The starting design is a 63-residue, three-helix minibinder against a RimJ/RimL family N-acetyltransferase from Micrococcales.

Target: MTRPTELDVPTLVWHDPSLSPAVSLHRLDLATIDALARGDLAAARVSSGLTLDPHLVADGSRGVWRVRSTQIAEHAAHAPWITRALVLGGDVVGKAGFHGPPEPGTGMVEVGYSVAPERRRQGLGRAALRLMRAVAEHAPDARVLRATVSPGNVASRNLVLSEGLVEVGEQWDDEDGLEIVYEARLG

Starting design: SKQEQFRREFNRFMREFRRRNPNASDAEILQAGMAFYRWFTRKYGVTDLTILAFRLLLKLFGF

In silico complex, binder last:
Amino acid sequence: MTRPTELDVPTLVWHDPSLSPAVSLHRLDLATIDALARGDLAAARVSSGLTLDPHLVADGSRGVWRVRSTQIAEHAAHAPWITRALVLGGDVVGKAGFHGPPEPGTGMVEVGYSVAPERRRQGLGRAALRLMRAVAEHAPDARVLRATVSPGNVASRNLVLSEGLVEVGEQWDDEDGLEIVYEARLG
Amino acid sequence: SKQEQFRREFNRFMREFRRRNPNASDAEILQAGMAFYRWFTRKYGVTDLTILAFRLLLKLFGF
């Protein structure tokens, strides 16, 4: 029986039909990412063919896309791993992806996700996390799934714990405060 | 490890940069972080900090 290829990292659309809700993660090309970085939602919609939500260019999101644009420009091999559009039923409901390929030596991949404010509390963060875990399980060099959560983000903490990640440590910075590191072994 | 040292020093550098430059644009913040990353990798001759550097830059923008 042939397994679906929609979980292979290079695939343009990550999708797992066994998950519910059945979200997908759609790769964004550099032209789309650059448009989002400058706040040009209309251009990004044209280049991607997706009805990208306005929250993708709000509240610091443009900075995220600027970082991703620079990352891809300097390290093209990172492009399949990084932030994608999170889609449910034809609607873009957020963004999610890895911060990069597995770290050499440890095999750690770290996830980031953000659901559009109007779509929160509908299980979409969990669906995104489950899909990214499925992708990481199929990646040959990914051995550890990591999520980093601030203590005040109770919803994300409950989510990562409910999906089997366990607290493994803290990252403390004198100015940025405490962040809790959660991990699950893969494979 | 150099990754732990980089994380600590990067965060300290960026915190001070933003305090001294409270009106810095997203582009200026990114430029400062990239400059520190390039300086650190050259100074210590390390090549395995790329993913960590971009991860830390993303955290500055809340992701």

The binder's second and third helices lie against the target helix bearing Val67, Thr70 and Glu74. Its third helix and tail also reach target strands around Glu110, while its first helix makes polar contacts near target Glu175. All structures and binding effects described here are computed, not measured.

## Position 54

Glutamine in place of Phe54 is expected to weaken binding greatly. The phenyl ring rests on target Thr70 and Gln71, and the variant has no reliable docked arrangement. A flexible amide probably cannot replace that broad nonpolar face.

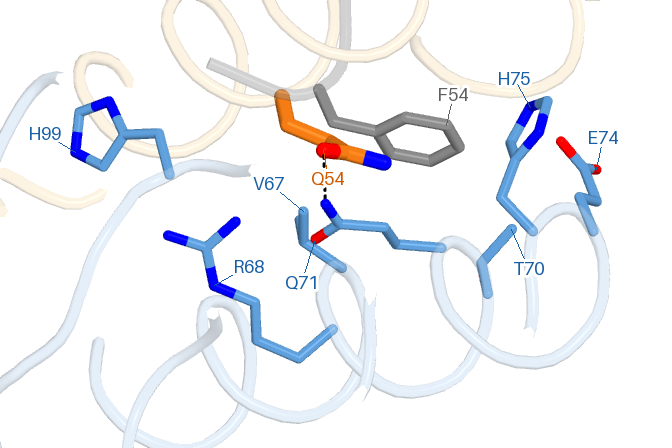
Glutamine (orange) in place of binder Phe54 (gray), with target residues including Thr70 and Gln71 in blue. Each close-up shows one of several predicted models, with close polar atoms joined by dashes; only those that persist from model to model count as bonds in the text.

## Position 30

For alanine in place of Leu30, the predicted shift in binding is negligible. Leucine lies against target Arg66 and Val67, whereas alanine only grazes Arg66. New contacts elsewhere, including a hydrogen bond from binder Asn11 to target Asp176, may compensate.

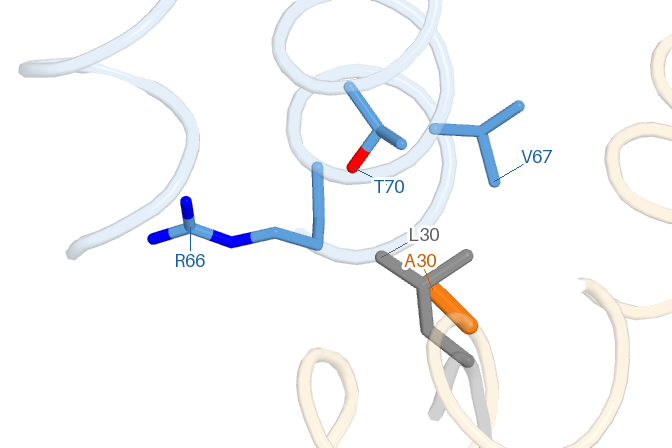
Alanine in place of Leu30, beside target Arg66, Val67 and Thr70.

## Position 55

With methionine in place of Arg55, the predicted outcome is a loss. Arginine sits against target His99 and forms a salt bridge with Glu110, despite the like charge of nearby Arg146. The variant's placement is uncertain, plausibly because methionine offers length without charge.

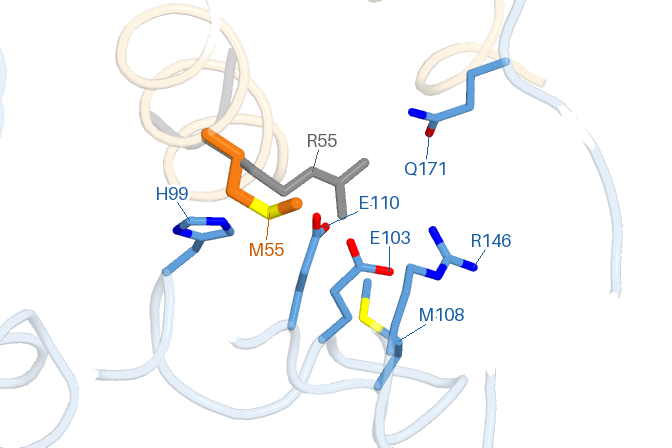
Methionine in place of Arg55, overlaid on the earlier design's pose near target His99, Glu110 and Arg146.

## Position 59

Leucine in place of Lys59 is a computed regression from the running best. Lysine pairs with target Glu179, which leucine cannot do, and no dependable pose emerges. This acidic patch seems to favor a positive partner.

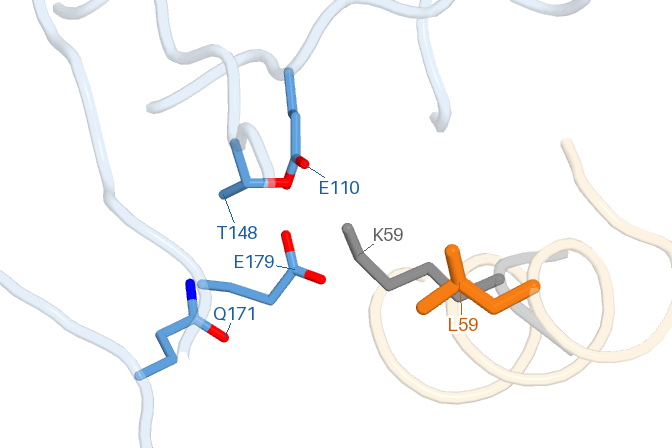
Leucine in place of Lys59, near target Glu110 and Glu179.

## Position 27

With aspartate in place of Ala27, predicted binding gets better. Alanine, on the second helix, simply touches target Arg66. Aspartate keeps that contact and adds a salt bridge, the likely source of the gain. This variant becomes the running best.

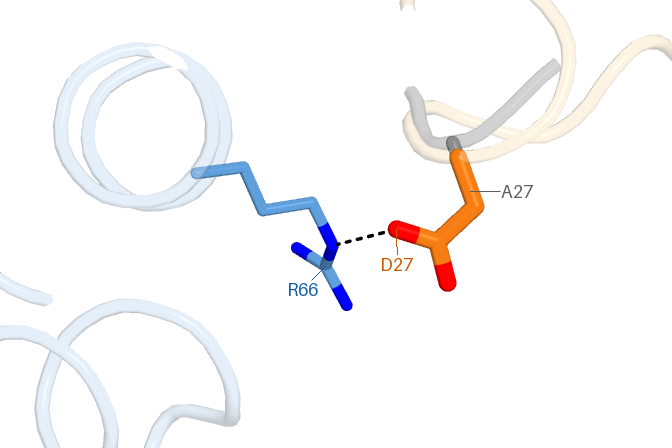
Aspartate in place of Ala27, beside target Arg66.

## Position 18

After phenylalanine in place of Arg18, the modelled interface is about as stable as before. Neither side chain makes lasting contact with the target from this first-helix position, so the mutation is not kept.

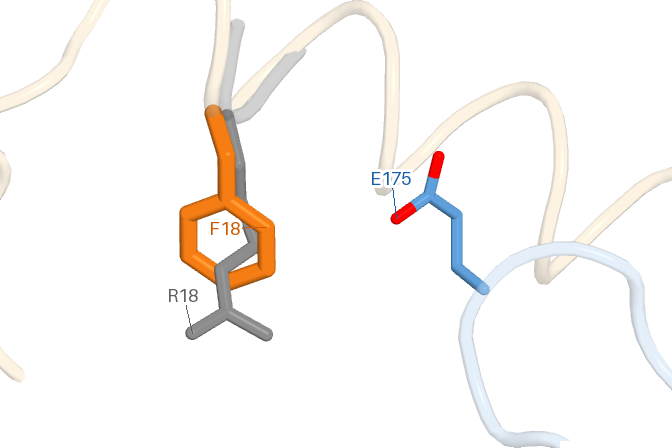
Phenylalanine in place of Arg18, with target Glu175.

## Position 63

Leucine in place of Phe63 is expected to weaken binding. The terminal ring nestles among target Val64, Lys95, His99 and Gly112, but leucine reaches only Val64. Hydrophobicity alone appears insufficient to fill this site.

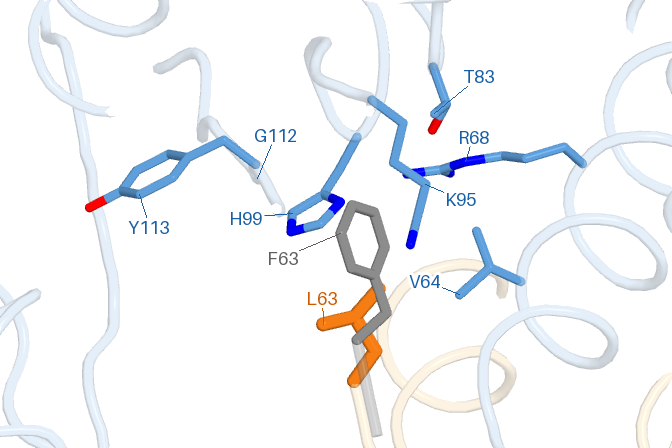
Leucine in place of Phe63, among target Val64, Lys95, His99 and Gly112.

## Positions 30 and 63

For serine in place of Leu30 with leucine in place of Phe63, predicted binding moves downward. Serine retains target Arg66 but gives up Val67 and Thr70, while Leu63 again holds only Val64. The mutation at 63 is unfavorable alone, so serine's share is unclear.

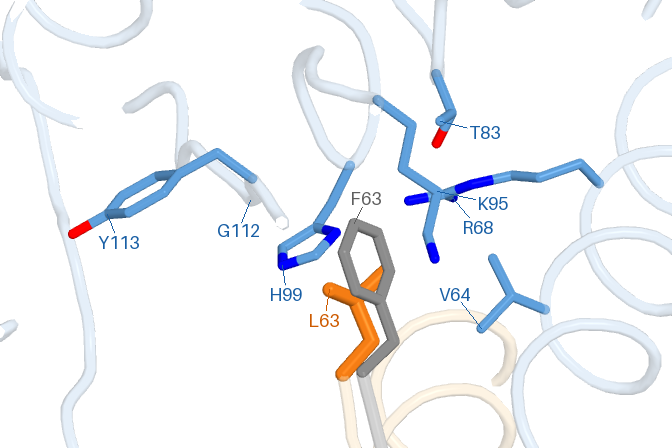
Leucine in place of Phe63, near target Val64, Lys95 and His99.

## Position 48

With asparagine in place of Asp48, the predicted outcome is a wash. Neither residue engages the target steadily from this binder loop, which may explain why removing the charge matters little.

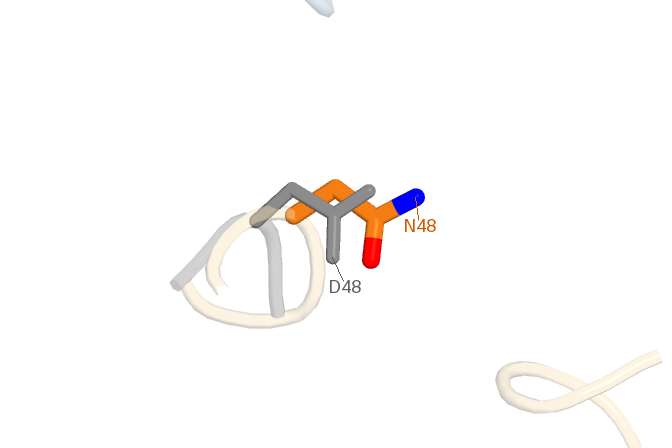
Asparagine in place of Asp48, with no target residue close enough to draw.

## Position 34

Leucine in place of Met34 brings essentially no computed change from the running best. Methionine spans target Thr70 and Glu74, while the shorter leucine meets only Thr70. The extra reach seems dispensable, though methionine stays.

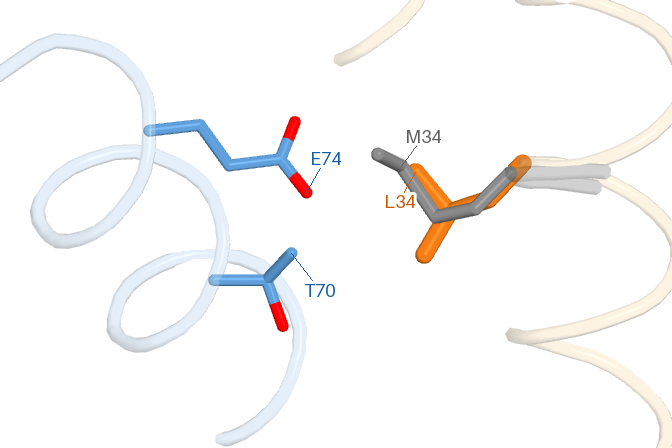
Leucine in place of Met34, beside target Thr70 and Glu74.

## Positions 58 and 59

With phenylalanine in place of Leu58 and tyrosine in place of Lys59, predicted binding gets much worse. Like leucine, Phe58 contacts target Val64, Val67, Arg68 and His99. Tyr59 exchanges salt bridges with target Asp173 and Glu179 for hydrogen bonds to Glu110 and Gln171. Crowding at 58 and lost charge at 59 could each contribute.

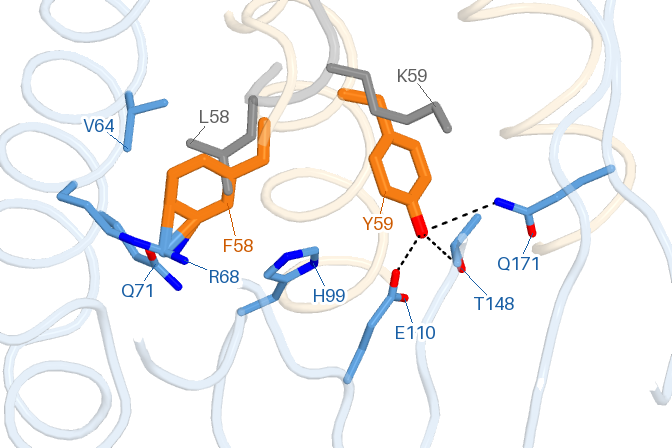
Phenylalanine in place of Leu58 and tyrosine in place of Lys59, near target Val64, His99, Glu110 and Gln171.

## Positions 3 and 50

After arginine in place of Gln3 and proline in place of Thr50, the modelled interface is more stable. Glutamine only brushes target Glu103, whereas arginine forms a salt bridge with it. Proline keeps threonine's contact with target His75 and may steady the start of the third helix, and binder Tyr37 gains a hydrogen bond to His75. Neither mutation can be credited alone, and both enter the running best.

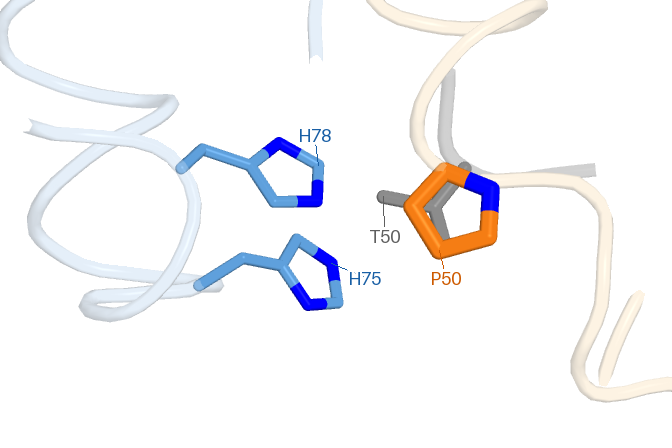
Proline in place of Thr50, beside target His75 and His78.

## Position 54, histidine

Histidine in place of Phe54 is expected to weaken binding. Phenylalanine now covers target Thr70, Gln71, Glu74 and His75, while histidine meets only Val67 and Gln71. A smaller, more polar ring apparently covers this helix less well.

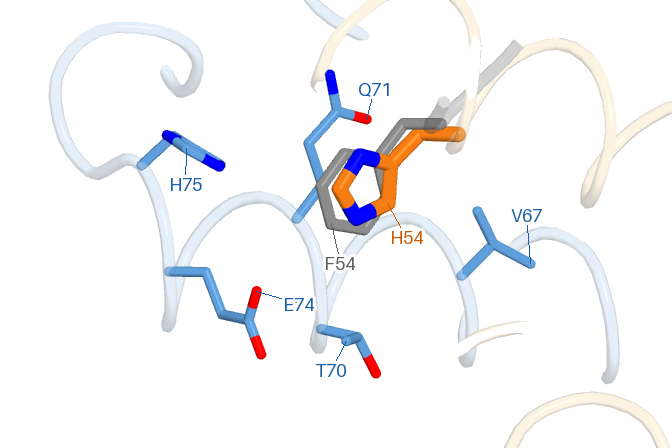
Histidine in place of Phe54, facing target Val67, Thr70, Gln71, Glu74 and His75.

## Position 54, lysine

For lysine in place of Phe54, predicted binding moves sharply downward. The ring's packing from target Thr70 to His75 gives way to an unresolved pose. Although target Glu74 is nearby, a positive charge seems no substitute for a flat hydrophobic surface.

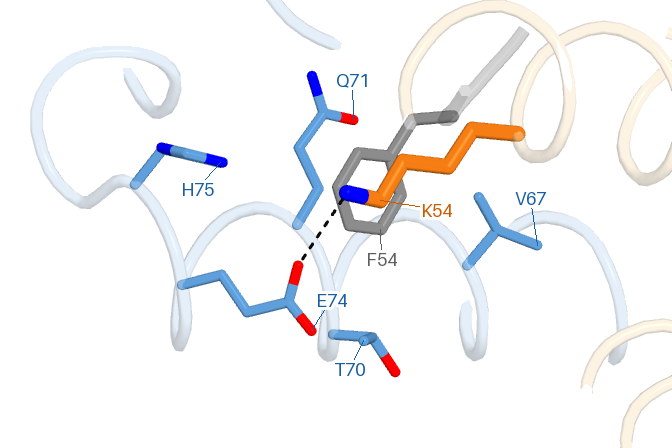
Lysine in place of Phe54, near target Thr70, Gln71, Glu74 and His75.

## Position 58

With alanine in place of Leu58, the predicted outcome is a gain. Leucine presses on target Val64, Val67, Arg68 and His99, all of which alanine touches only lightly. Meanwhile binder Phe63 gains target Thr83 and Ser114, and Leu30 regains Val67, although some contacts lapse, including Tyr37's hydrogen bond. Less bulk may let these neighbors settle closer. This variant becomes the running best.

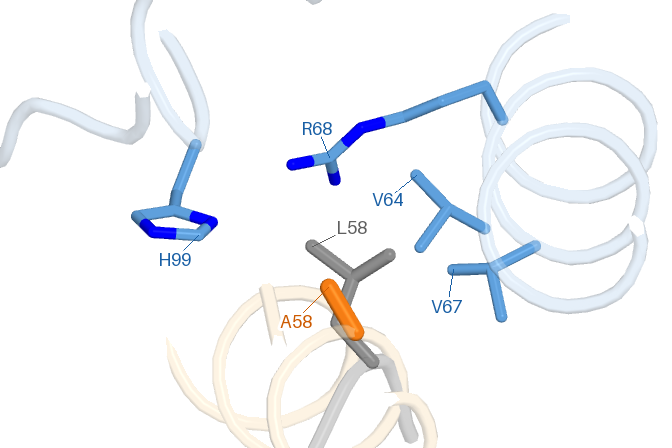
Alanine in place of Leu58, among target Val64, Val67, Arg68 and His99.

## Position 61

Tryptophan in place of Phe61 is computed to be level with the running best. Both rings lie on target Gly60, Gly63 and Val67, where the glycines leave an open surface. The larger ring finds no new partner, and phenylalanine stays.

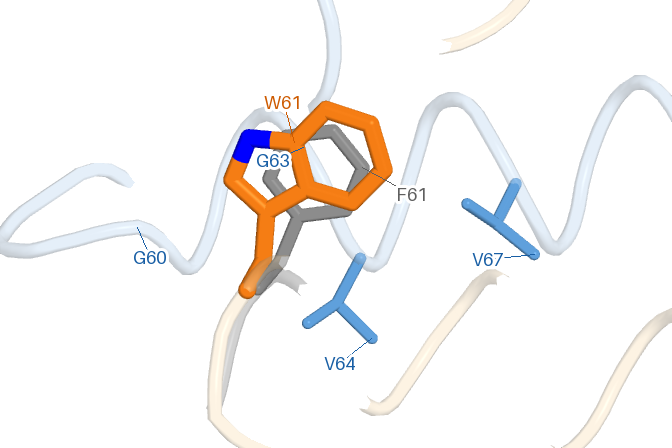
Tryptophan in place of Phe61, over target Gly60, Gly63 and Val67.

## Positions 54 and 61

With serine in place of Phe54 and histidine in place of Phe61, predicted binding gets far worse. Of the old ring's partners, Ser54 retains only target Gln71, and His61 keeps the glycines but loses Val67. The loss fits the other results at 54, though histidine may contribute.

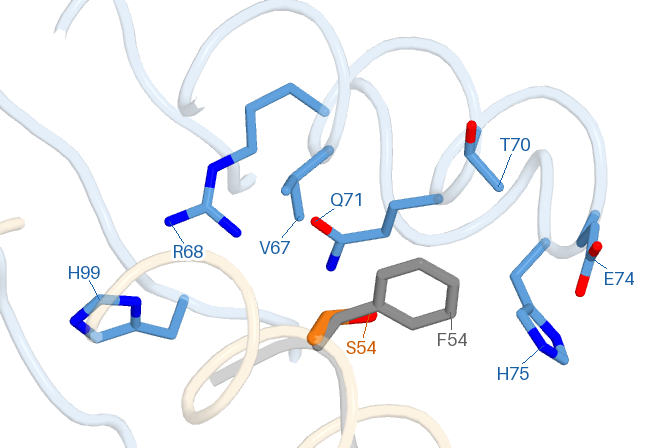
Serine in place of Phe54, near target Thr70, Gln71, Glu74 and His75.

## What the target asks of a binder

The best design overall carries Arg3, Asp27, Pro50 and Ala58. It is predicted to bind far better than the starting design, with a confidently modelled interface.

Final design: SKREQFRREFNRFMREFRRRNPNASDDEILQAGMAFYRWFTRKYGVTDLPILAFRLLAKLFGF

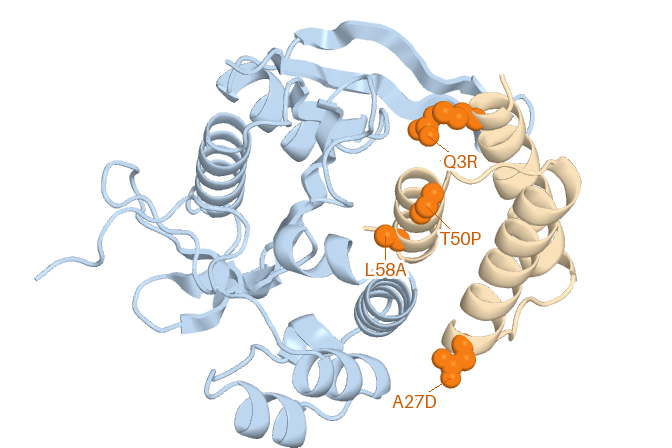
The final complex, with the target pale blue, the binder pale orange and side chains that differ from the start as orange spheres.

The predictions favor an aromatic core: binder Phe54 against the target helix from Thr70 to His75, Phe63 between Val64 and the strand residues Lys95 and Gly112, and phenylalanine or tryptophan at 61 over the target's glycines. Within this core, position 58 does better with a small side chain.

Around it they favor complementary charges, with binder Asp27 facing target Arg66, Arg55 facing Glu110, and Lys59 near the acidic patch, although its salt bridge is not evident in the final model. Arg3, facing target Glu103, and Pro50, against His75, are supported only as a pair. Binder positions 18, 30, 34 and 48 tolerate the single mutations tried.

The predictions argue against polar or charged residues at 54, leucine at 63, and hydrophobic replacements for the positive charges at 55 and 59, with a more tentative warning against bulk at 58.